Side-chain replacements in an antibody Fv directed at a DUF5069 domain-containing protein

The binder covered a largely helical surface of a DUF5069 domain-containing protein from the FCB group, where aromatic side chains lay among charged and polar ones. All structures and outcomes were computed rather than measured, so each statement about binding is a prediction from a modelled interface.

Target sequence: MSVPCSPKDKLEGILWLPRMLDKARKHGEGTLHEDYHPNLGKGHDERCCKFLKVRYADVVEQIDQGLTNSEMVDWCFENGRRPDEFDIEMWNAYISKLGTMDENQGFAEYVQKRKDAYGISNRDDIVTFFHLIEKDEGRLD

Starting Fv: VH: EVKLHQSGAELVNPGASVKISCKAPGYTFTDNLMEWVKQRPGHGLEWIGEIMPGINLINYNEKFKDKATFTADTSSNTAYMQLSSLTSDDSAVYYCAKYPYDYWGQGTTVTVSS VL: DIELTQSPSSMYASLGERVTITCKASQDVNSRLNWFQQKPGKSPKTLIYHADKLADGVPSRFSGSGSGQDYSLIISSLEFEDMGIYYCLQTRIYPETFGGGTKLELK

Backbone model:
């Protein structure tokens, strides 16, 4: 059983997309760690699908037919929409910065609460939801 | 005072299920952690668990893991808690609250008939 | 689970009196301790966050102190509307846990 690839990975410049595809592929192969199963197609997977105007179920169906990541992004662009450079910039800025201070402190409070529970309350280098994922999955020391 | 609106009181039979709603129109629902709490007379307050609606991350108190199920509908800004296989021990007032507990729902009384 | 022990379990106090309620945790909760008030038939109302931070709209006669395992809620000059039950809550260690409550009644 394995963890998904980093949320920081990009496919056609789009953050999270490689991770969403990797989770779906590993799940279909029976190699995805069970902790990830309840959230498949939800949360950021759902947001990523909305961004591309595709349905998560259809993405899974194509992966099960054997499409590679390159073929999957082409499929999403054909069957959903192709975001322009500005769309991608906005998506990447939004998703990578969740947990920083802004008008809504809810994600920042959530990140701090998880840090407290993990015993890392004083790690000032762990600020965003992506930082938590990287720490939890062993890509950040 | 109360910014969270919960569904009304429930009188239910043993073994049934109930689904309590918590509507959150006064803040950004997807980006704030929602807490669920049980209060019984003489037993104080118990934390049931929490959901982060925007990323659908859920953490249950192990005591309630087989009793409660959290869901959320981000299009209607509503969180739900389903309680299953009800017994008399489930008779209580149930609250939703926004972390860091600055807003509480008015409570939903569940009464399991004997 | 973290056990929170509140003292006293109940008390009587006079208007204008300084009231102190304590909460002792079975383990260090690193100031992740909240205080809230509940009046009969009402939902809880949070007074203090993170041991010593006053919630918005809460009168300045309320304050909190403490660290580690030992925390206090202080009402500097009791008002009639302060009657009710006071609870502490720790949010550092899952599962989150509540104290048993302190009932505050007018003398």
């Amino acid at each position: 059983m394995s963890v998904p690839c980093s949320p920081k990975d990009k496919l056609e410049g789009i953050l999270w997309l490689p991770r969403m595809l990797d989770k779906a592929r590993k799940h279909g192969e029976g190699t995805l760690h069970e902790d990830y199963h309840p959230n498949l197609g939800k949360g950021h997977d759902e947001r990523c699908c909305k961004f591309l105007k595709v349905r998560y179920a259809d993405v899974v169906e194509q992966i099960d037919q054997g499409l590679t990541n390159s073929e999957m992004v082409d499929w999403c662009f054909e069957n959903g929409r192709r975001p322009d450079e500005f769309d991608i910039e906005m998506w990447n800025a939004y998703i990578s910065k969740l947990g920083t201070m802004d008008e809504n402190q809810g994600f920042a409070e959530y990140v701090q609460k998880r840090k407290d529970a993990y015993g890392i309350s004083n790690r000032d280098d762990i600020v965003t939801f992506f930082h938590l994922i990287e720490k939890d999955e062993g890509r950040l020391d | 005072e109360v910014k969270l609106h919960q569904s009304g009181a429930e009188l239910v039979n043993p073994g049934a299920s109930v689904k309590i709603s918590c509507k959150a129109p006064g803040y950004t629902f997807t980006d704030n952690l929602m807490e669920w709490v049980k209060q019984r007379p003489g037993h104080g307050l118990e934390w049931i668990g929490e959901i982060m609606p925007g990323i659908n991350l859920i953490n249950y108190n192990e005591k309630f893991k087989d009793k409660a199920t959290f869901t959320a509908d981000t299009s209607s800004n509503t969180a739900y808690m389903q309680l299953s296989s009800l017994t008399s021990d489930d008779s209580a007032v149930y609250y939703c609250a926004k972390y860091p507990y600055d807003y509480w729902g008015q409570g939903t009384t569940v009464t399991v008939s004997s | 689970d973290i056990e929170l022990t509140q003292s006293p379990s109940s008390m009587y106090a006079s208007l204008g009196e300084r009231v102190t309620i304590t909460c002792k945790a079975s383990q260090d909760v690193n100031s992740r301790l909240n205080w809230f008030q509940q009046k009969p038939g009402k939902s809880p109302k949070t007074l203090i966050y993170h041991a010593d931070k006053l919630a918005d709209g809460v009168p300045s006669r309320f304050s909190g102190s403490g660290s580690g395992q030992d925390y206090s809620l202080i009402i500097s000059s009791l008002e009639f509307e302060d009657m009710g039950i006071y609870y502490c809550l720790q949010t550092r260690i899952y599962p989150e846990t509540f104290g048993g409550g302190t009932k505050l009644e007018l003398k």

Binder residues are marked HC (heavy chain) or LC (light chain), and unmarked residues belong to the target. Numbering is sequential along each chain.

Initially, HC L33, HC M52, HC I55 and HC L57 covered an aromatic patch formed by H44, F107, Y110 and F129. Salt bridges joined K113 to HC E35, HC E50 and LC E96, R47 to HC D31, and D116 to LC R32. Each trial made one replacement in the best design so far, called the reference, and was judged against it.

Trial 1. When P to L at position 100 of HC was introduced, predicted binding weakened. The proline, in CDR-H3, had rested against E109, whereas the variant could not be placed reliably. Proline restricts the backbone and may have helped shape this short loop. It was retained.

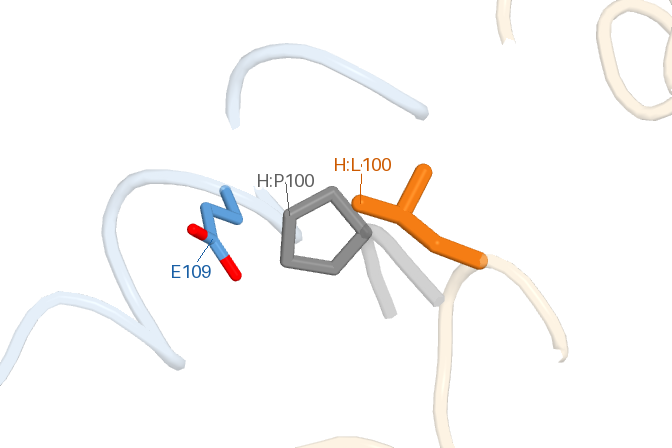
HC P to L at position 100 near target E109, with the old side chain gray, the new one orange and the target residue blue. Each close-up shows one of several predicted models, with close polar atoms joined by dashes; the discussion ignores those that don't recur across predictions.

Trial 2. The replacement T to Y at position 91 of LC was predicted to be beneficial and gave the new reference. Both residues at this CDR-L3 position only grazed K113. Elsewhere, packing was lost between HC P100 and E109 and between LC Y94 and K113. The contacts did not explain the gain.

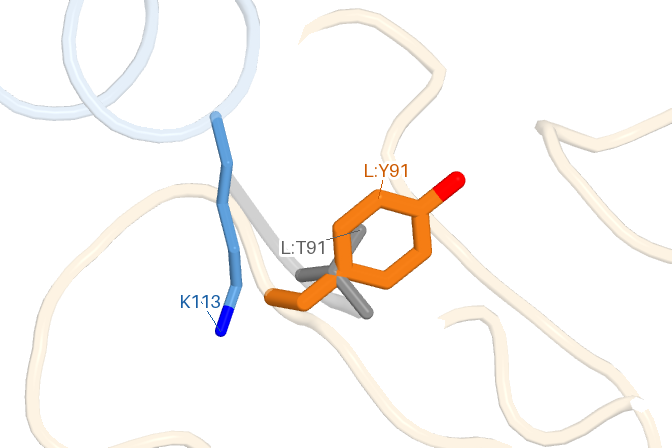
LC T to Y at position 91, beside target K113.

Trial 3. With N to D at position 56 of HC, the binder was predicted to hold the target far less firmly, and the reference stood. The CDR-H2 asparagine had hydrogen-bonded to N39 and lain against K42; the variant had no dependable binding geometry. Aspartate is similar in shape, so its negative charge may have been at fault, perhaps through repulsion by nearby E46.

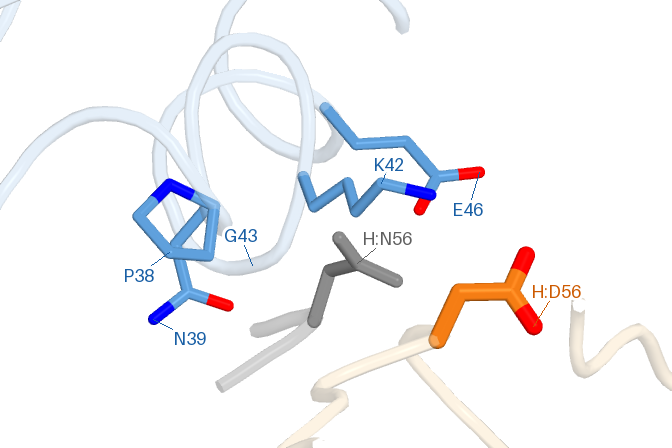
HC N to D at position 56, with target N39, K42 and E46.

Trial 4. The replacement L to P at position 33 of HC merited attention, as it severely impaired modelled binding. The CDR-H1 leucine had packed against Y110 and K113, and no reliable complex emerged without it. Proline probably removed that packing and may also have distorted the backbone. Leucine stayed.

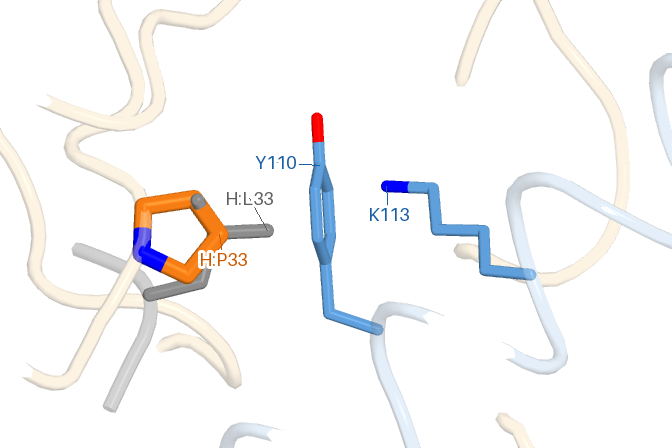
HC L to P at position 33, with target Y110 and K113.

Trial 5. The computed verdict on E to S at position 50 of HC was greatly reduced binding. The CDR-H2 glutamate had formed a salt bridge with K113, which a short, neutral serine could not supply. That loss plausibly explained the variant's uncertain placement, and glutamate was kept.

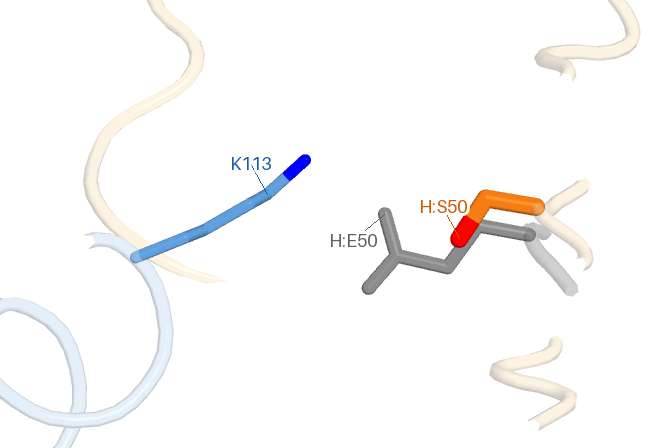
HC E to S at position 50, beside target K113.

Trial 6. When Y to F at position 99 of HC was tried, predicted binding dropped. Either CDR-H3 ring lay against E109 and K113, and LC Y94 regained packing with K113. The tyrosine hydroxyl therefore seemed useful, although the contacts did not show why. The reference was unchanged.

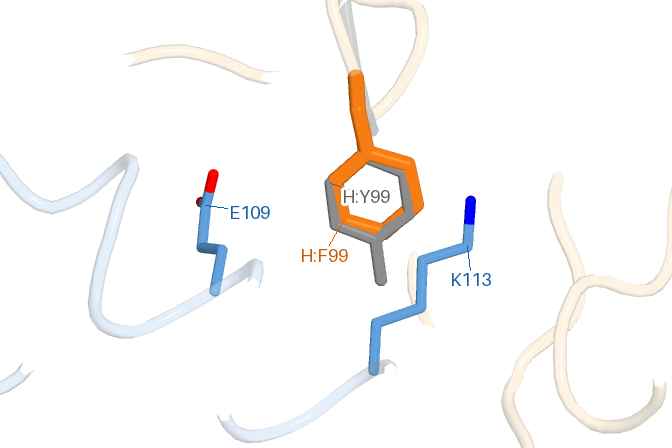
HC Y to F at position 99, with target E109 and K113.

Trial 7. Introducing L to Q at position 57 of HC improved predicted binding, and the replacement was carried forward. In the reference, this CDR-H2 leucine had touched F129; glutamine lay against Y110 instead. A side chain able to pack while exposing a polar tip may have better suited the edge of the aromatic patch.

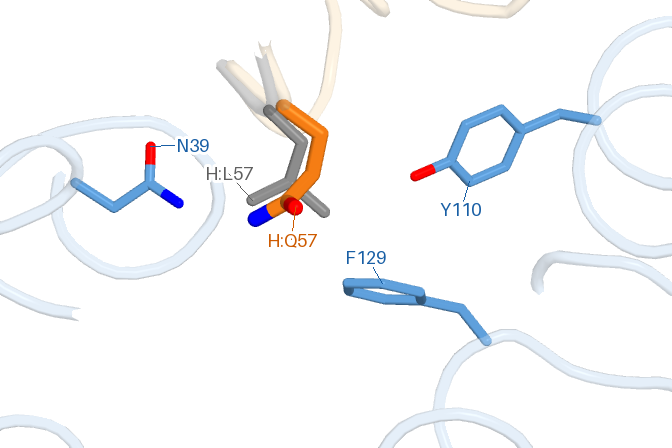
HC L to Q at position 57, with target N39, Y110 and F129.

Trial 8. The replacement L to W at position 33 of HC was predicted to be strongly detrimental and was discarded. Leucine had fitted against Y110 and K113, but the tryptophan variant could not be positioned with confidence. The indole was probably too bulky for that space.

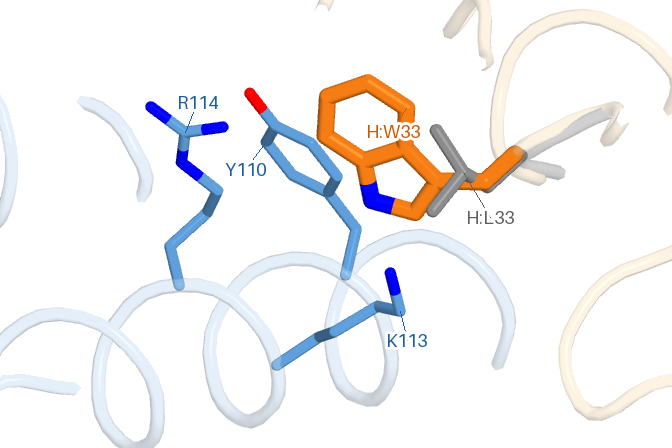
HC L to W at position 33, overlaid on the earlier design's pose, with target Y110, K113 and R114.

Trial 9. With T to L at position 30 of HC, the binder was expected to hold the target about as firmly, so threonine remained. Both CDR-H1 side chains merely brushed R47 and F107, suggesting a peripheral position. HC T74 gained a hydrogen bond to E46, and LC R92 packed against D116 and hydrogen-bonded to its backbone, without net benefit.

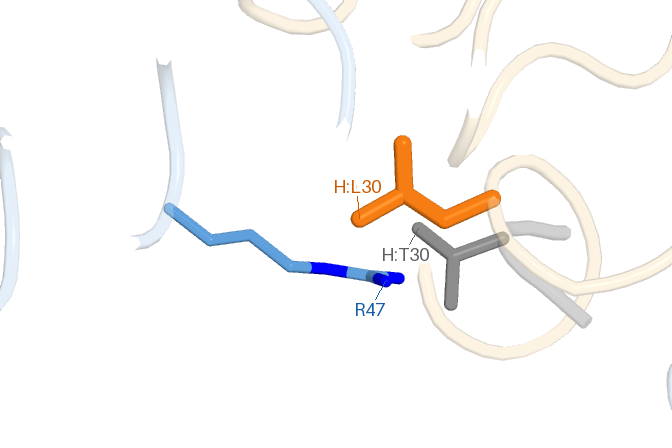
HC T to L at position 30, near target R47.

Trial 10. The replacement L to S at position 33 of HC was informative, in that it greatly impaired predicted binding. No trustworthy complex was obtained, and serine was probably too small and polar to reproduce leucine's packing with Y110 and K113. Together with proline and tryptophan, this suggested a need for a closely fitting aliphatic residue. Leucine was again kept.

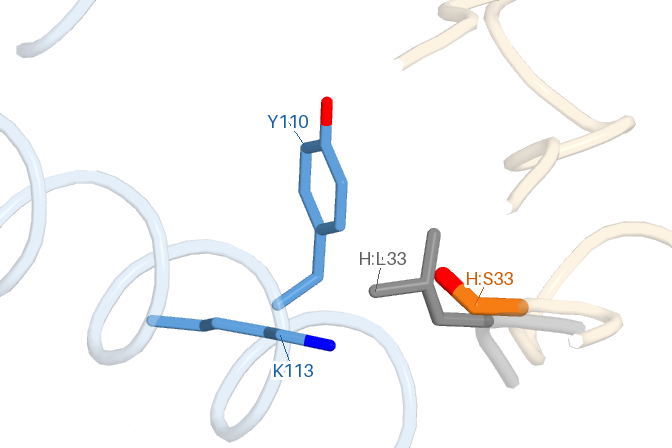
HC L to S at position 33, with target Y110 and K113.

Trial 11. For N to Y at position 56 of HC, the computed verdict was greatly improved binding, and the variant became the reference. Tyrosine gave up the hydrogen bond to N39 but packed against both N39 and K42, while HC Q57 gained contact with F129. A broad, neutral ring apparently served this surface better than a small amide.

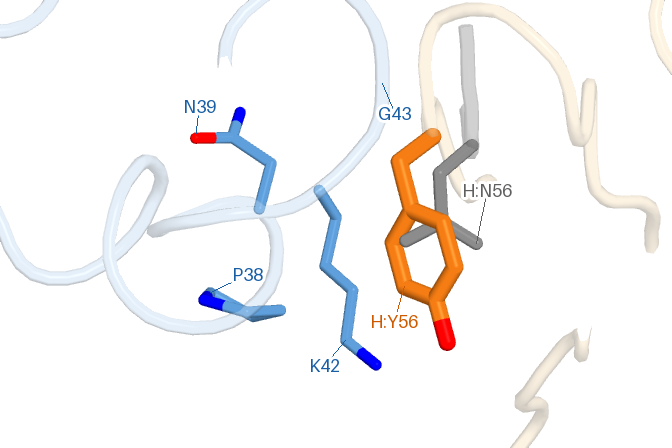
HC N to Y at position 56, with target P38, N39, K42 and G43.

Trial 12. When Y to N at position 91 of LC was tried, modelled binding held about steady, and tyrosine stayed. Asparagine likewise made only marginal contact with K113, while LC Y94 exchanged its hydrogen bond to K113 for packing. The earlier gain at this position thus seemed not to require an aromatic ring.

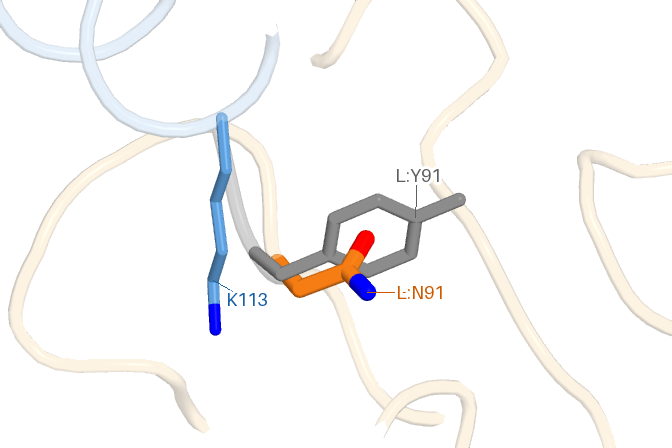
LC Y to N at position 91, beside target K113.

Trial 13. When M to F at position 52 of HC was introduced, predicted binding improved, giving a new reference. This CDR-H2 phenylalanine kept methionine's contacts with F107 and Y110 and also reached G106, and HC Q57 gained packing with Y110. The ring probably complemented the aromatic patch well enough to outweigh the accompanying loss of the salt bridge between HC E35 and K113.

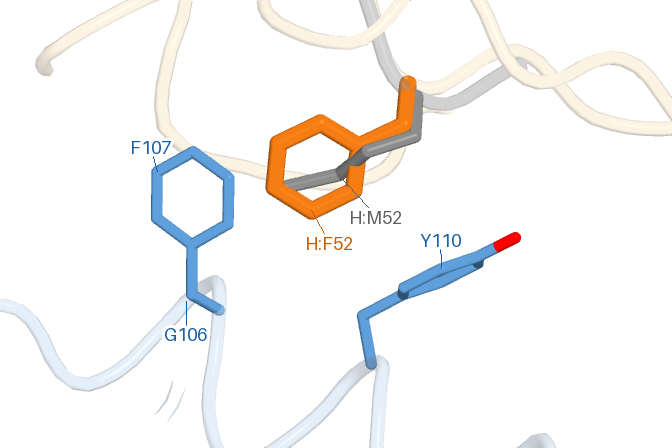
HC M to F at position 52, with target G106, F107 and Y110.

Trial 14. The replacement Y to R at position 56 of HC was predicted to be strongly detrimental and was not adopted. Packing with N39 and K42 gave way to a salt bridge with E46, close to the positive K50. HC I55 and HC I58 gained contacts with G43 and N39, respectively, but HC I55 left Y110, and HC D31 lost its R47 salt bridge and F107 packing. Repulsion and these losses probably outweighed the new pairing.

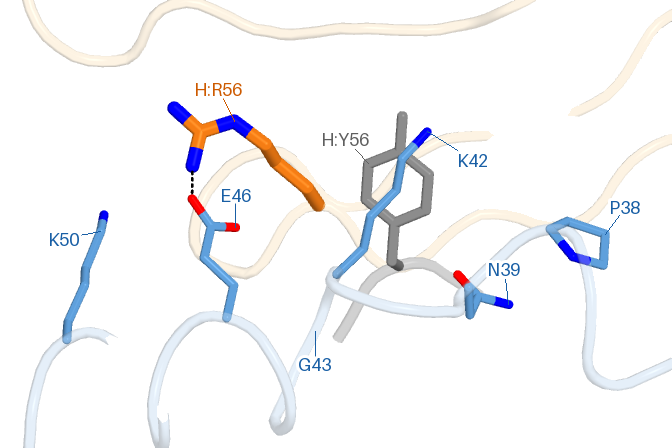
HC Y to R at position 56, with target N39, K42, E46 and K50.

Trial 15. With G to Q at position 54 of HC, the binder was predicted to hold the target less firmly, so glycine remained. This CDR-H2 glycine had scarcely met G43, H44 and R47. Glutamine hydrogen-bonded to R47 and the target's Y94 and lay against R47 and F107. It may thereby have displaced HC D31, which lost its R47 salt bridge and F107 packing. HC T74 also lost its hydrogen bond to E46.

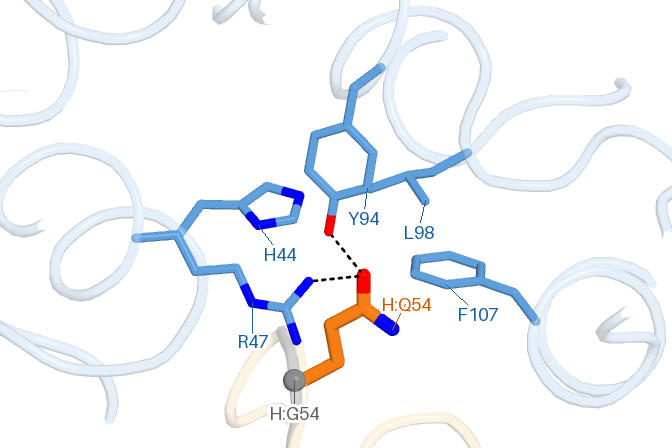
HC G to Q at position 54, with target H44, R47, Y94 and F107.

Trial 16. The replacement E to W at position 50 of HC deserved note, as it severely impaired modelled binding and was set aside. Tryptophan traded the K113 salt bridge for packing with Y110, K113 and R114. HC Y56 gained a hydrogen bond to K42, but HC F52 left G106, HC Q57 left F129, and LC Y94 went from hydrogen-bonding with K113 to packing against it. As with serine, the missing negative charge was a likely cause.

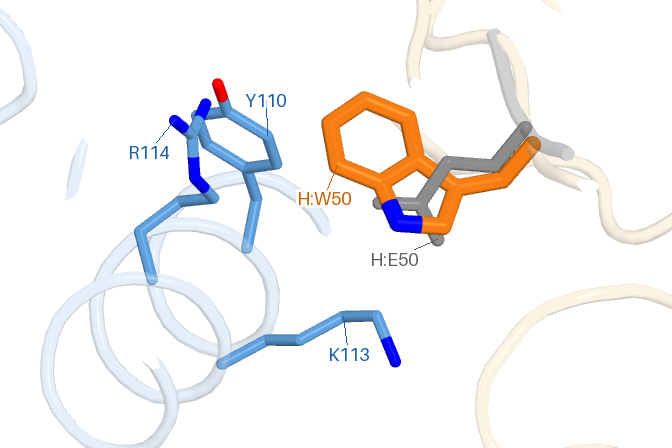
HC E to W at position 50, with target Y110, K113 and R114.

Trial 17. The computed verdict on G to Y at position 54 of HC was essentially unchanged binding, and glycine was kept. Unlike glycine, tyrosine packed against G43, H44, R47, F107 and F129, with hydrogen bonds to G43, H44 and R47. HC F52 shifted from G106 to F129 and LC R92 engaged D116, but HC I55 lost F107 and F129. Gains and losses apparently cancelled.

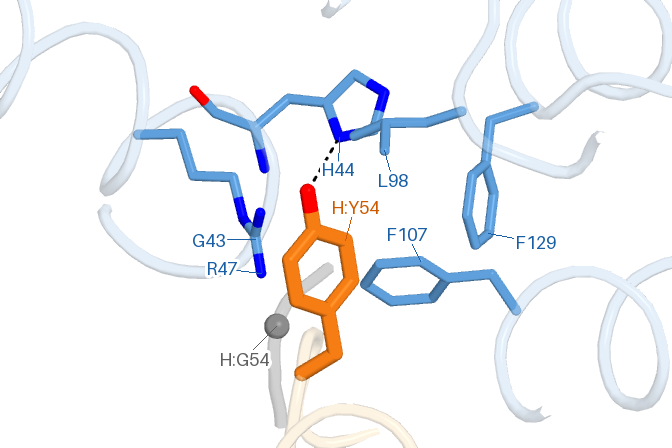
HC G to Y at position 54, with target G43, H44, R47, F107 and F129.

The best design was the reference established in trial 13, carrying HC F52, HC Y56, HC Q57 and LC Y91. Its interface was modelled with confidence, and its predicted binding was far better than that of the starting Fv.

Final Fv: VH: EVKLHQSGAELVNPGASVKISCKAPGYTFTDNLMEWVKQRPGHGLEWIGEIFPGIYQINYNEKFKDKATFTADTSSNTAYMQLSSLTSDDSAVYYCAKYPYDYWGQGTTVTVSS VL: DIELTQSPSSMYASLGERVTITCKASQDVNSRLNWFQQKPGKSPKTLIYHADKLADGVPSRFSGSGSGQDYSLIISSLEFEDMGIYYCLQYRIYPETFGGGTKLELK

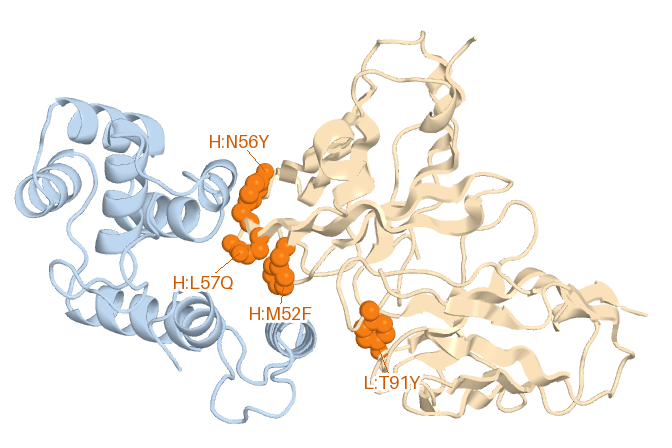
The final complex, with the target pale blue, the binder pale orange and side chains that differ from the start as orange spheres.

Overall, the predictions favored close packing over the target's aromatic patch, with leucine at HC 33, phenylalanine at HC 52 and glutamine at HC 57, alongside the unvaried HC I55. They also favored a neutral aromatic ring at HC 56 against N39 and K42, an acidic residue at HC 50 facing K113, and retention of HC Y99 and HC P100. LC 91 accepted tyrosine or asparagine about equally. The salt bridges of HC D31, LC R32 and LC E96 were present in the final interface but were not tested directly.

The predictions argued against proline or a much smaller or larger residue at HC 33, loss of the charge at HC 50, and a charge of either sign at HC 56. Added bulk at HC 54 brought no predicted benefit, apparently because its new contacts came at the expense of existing ones.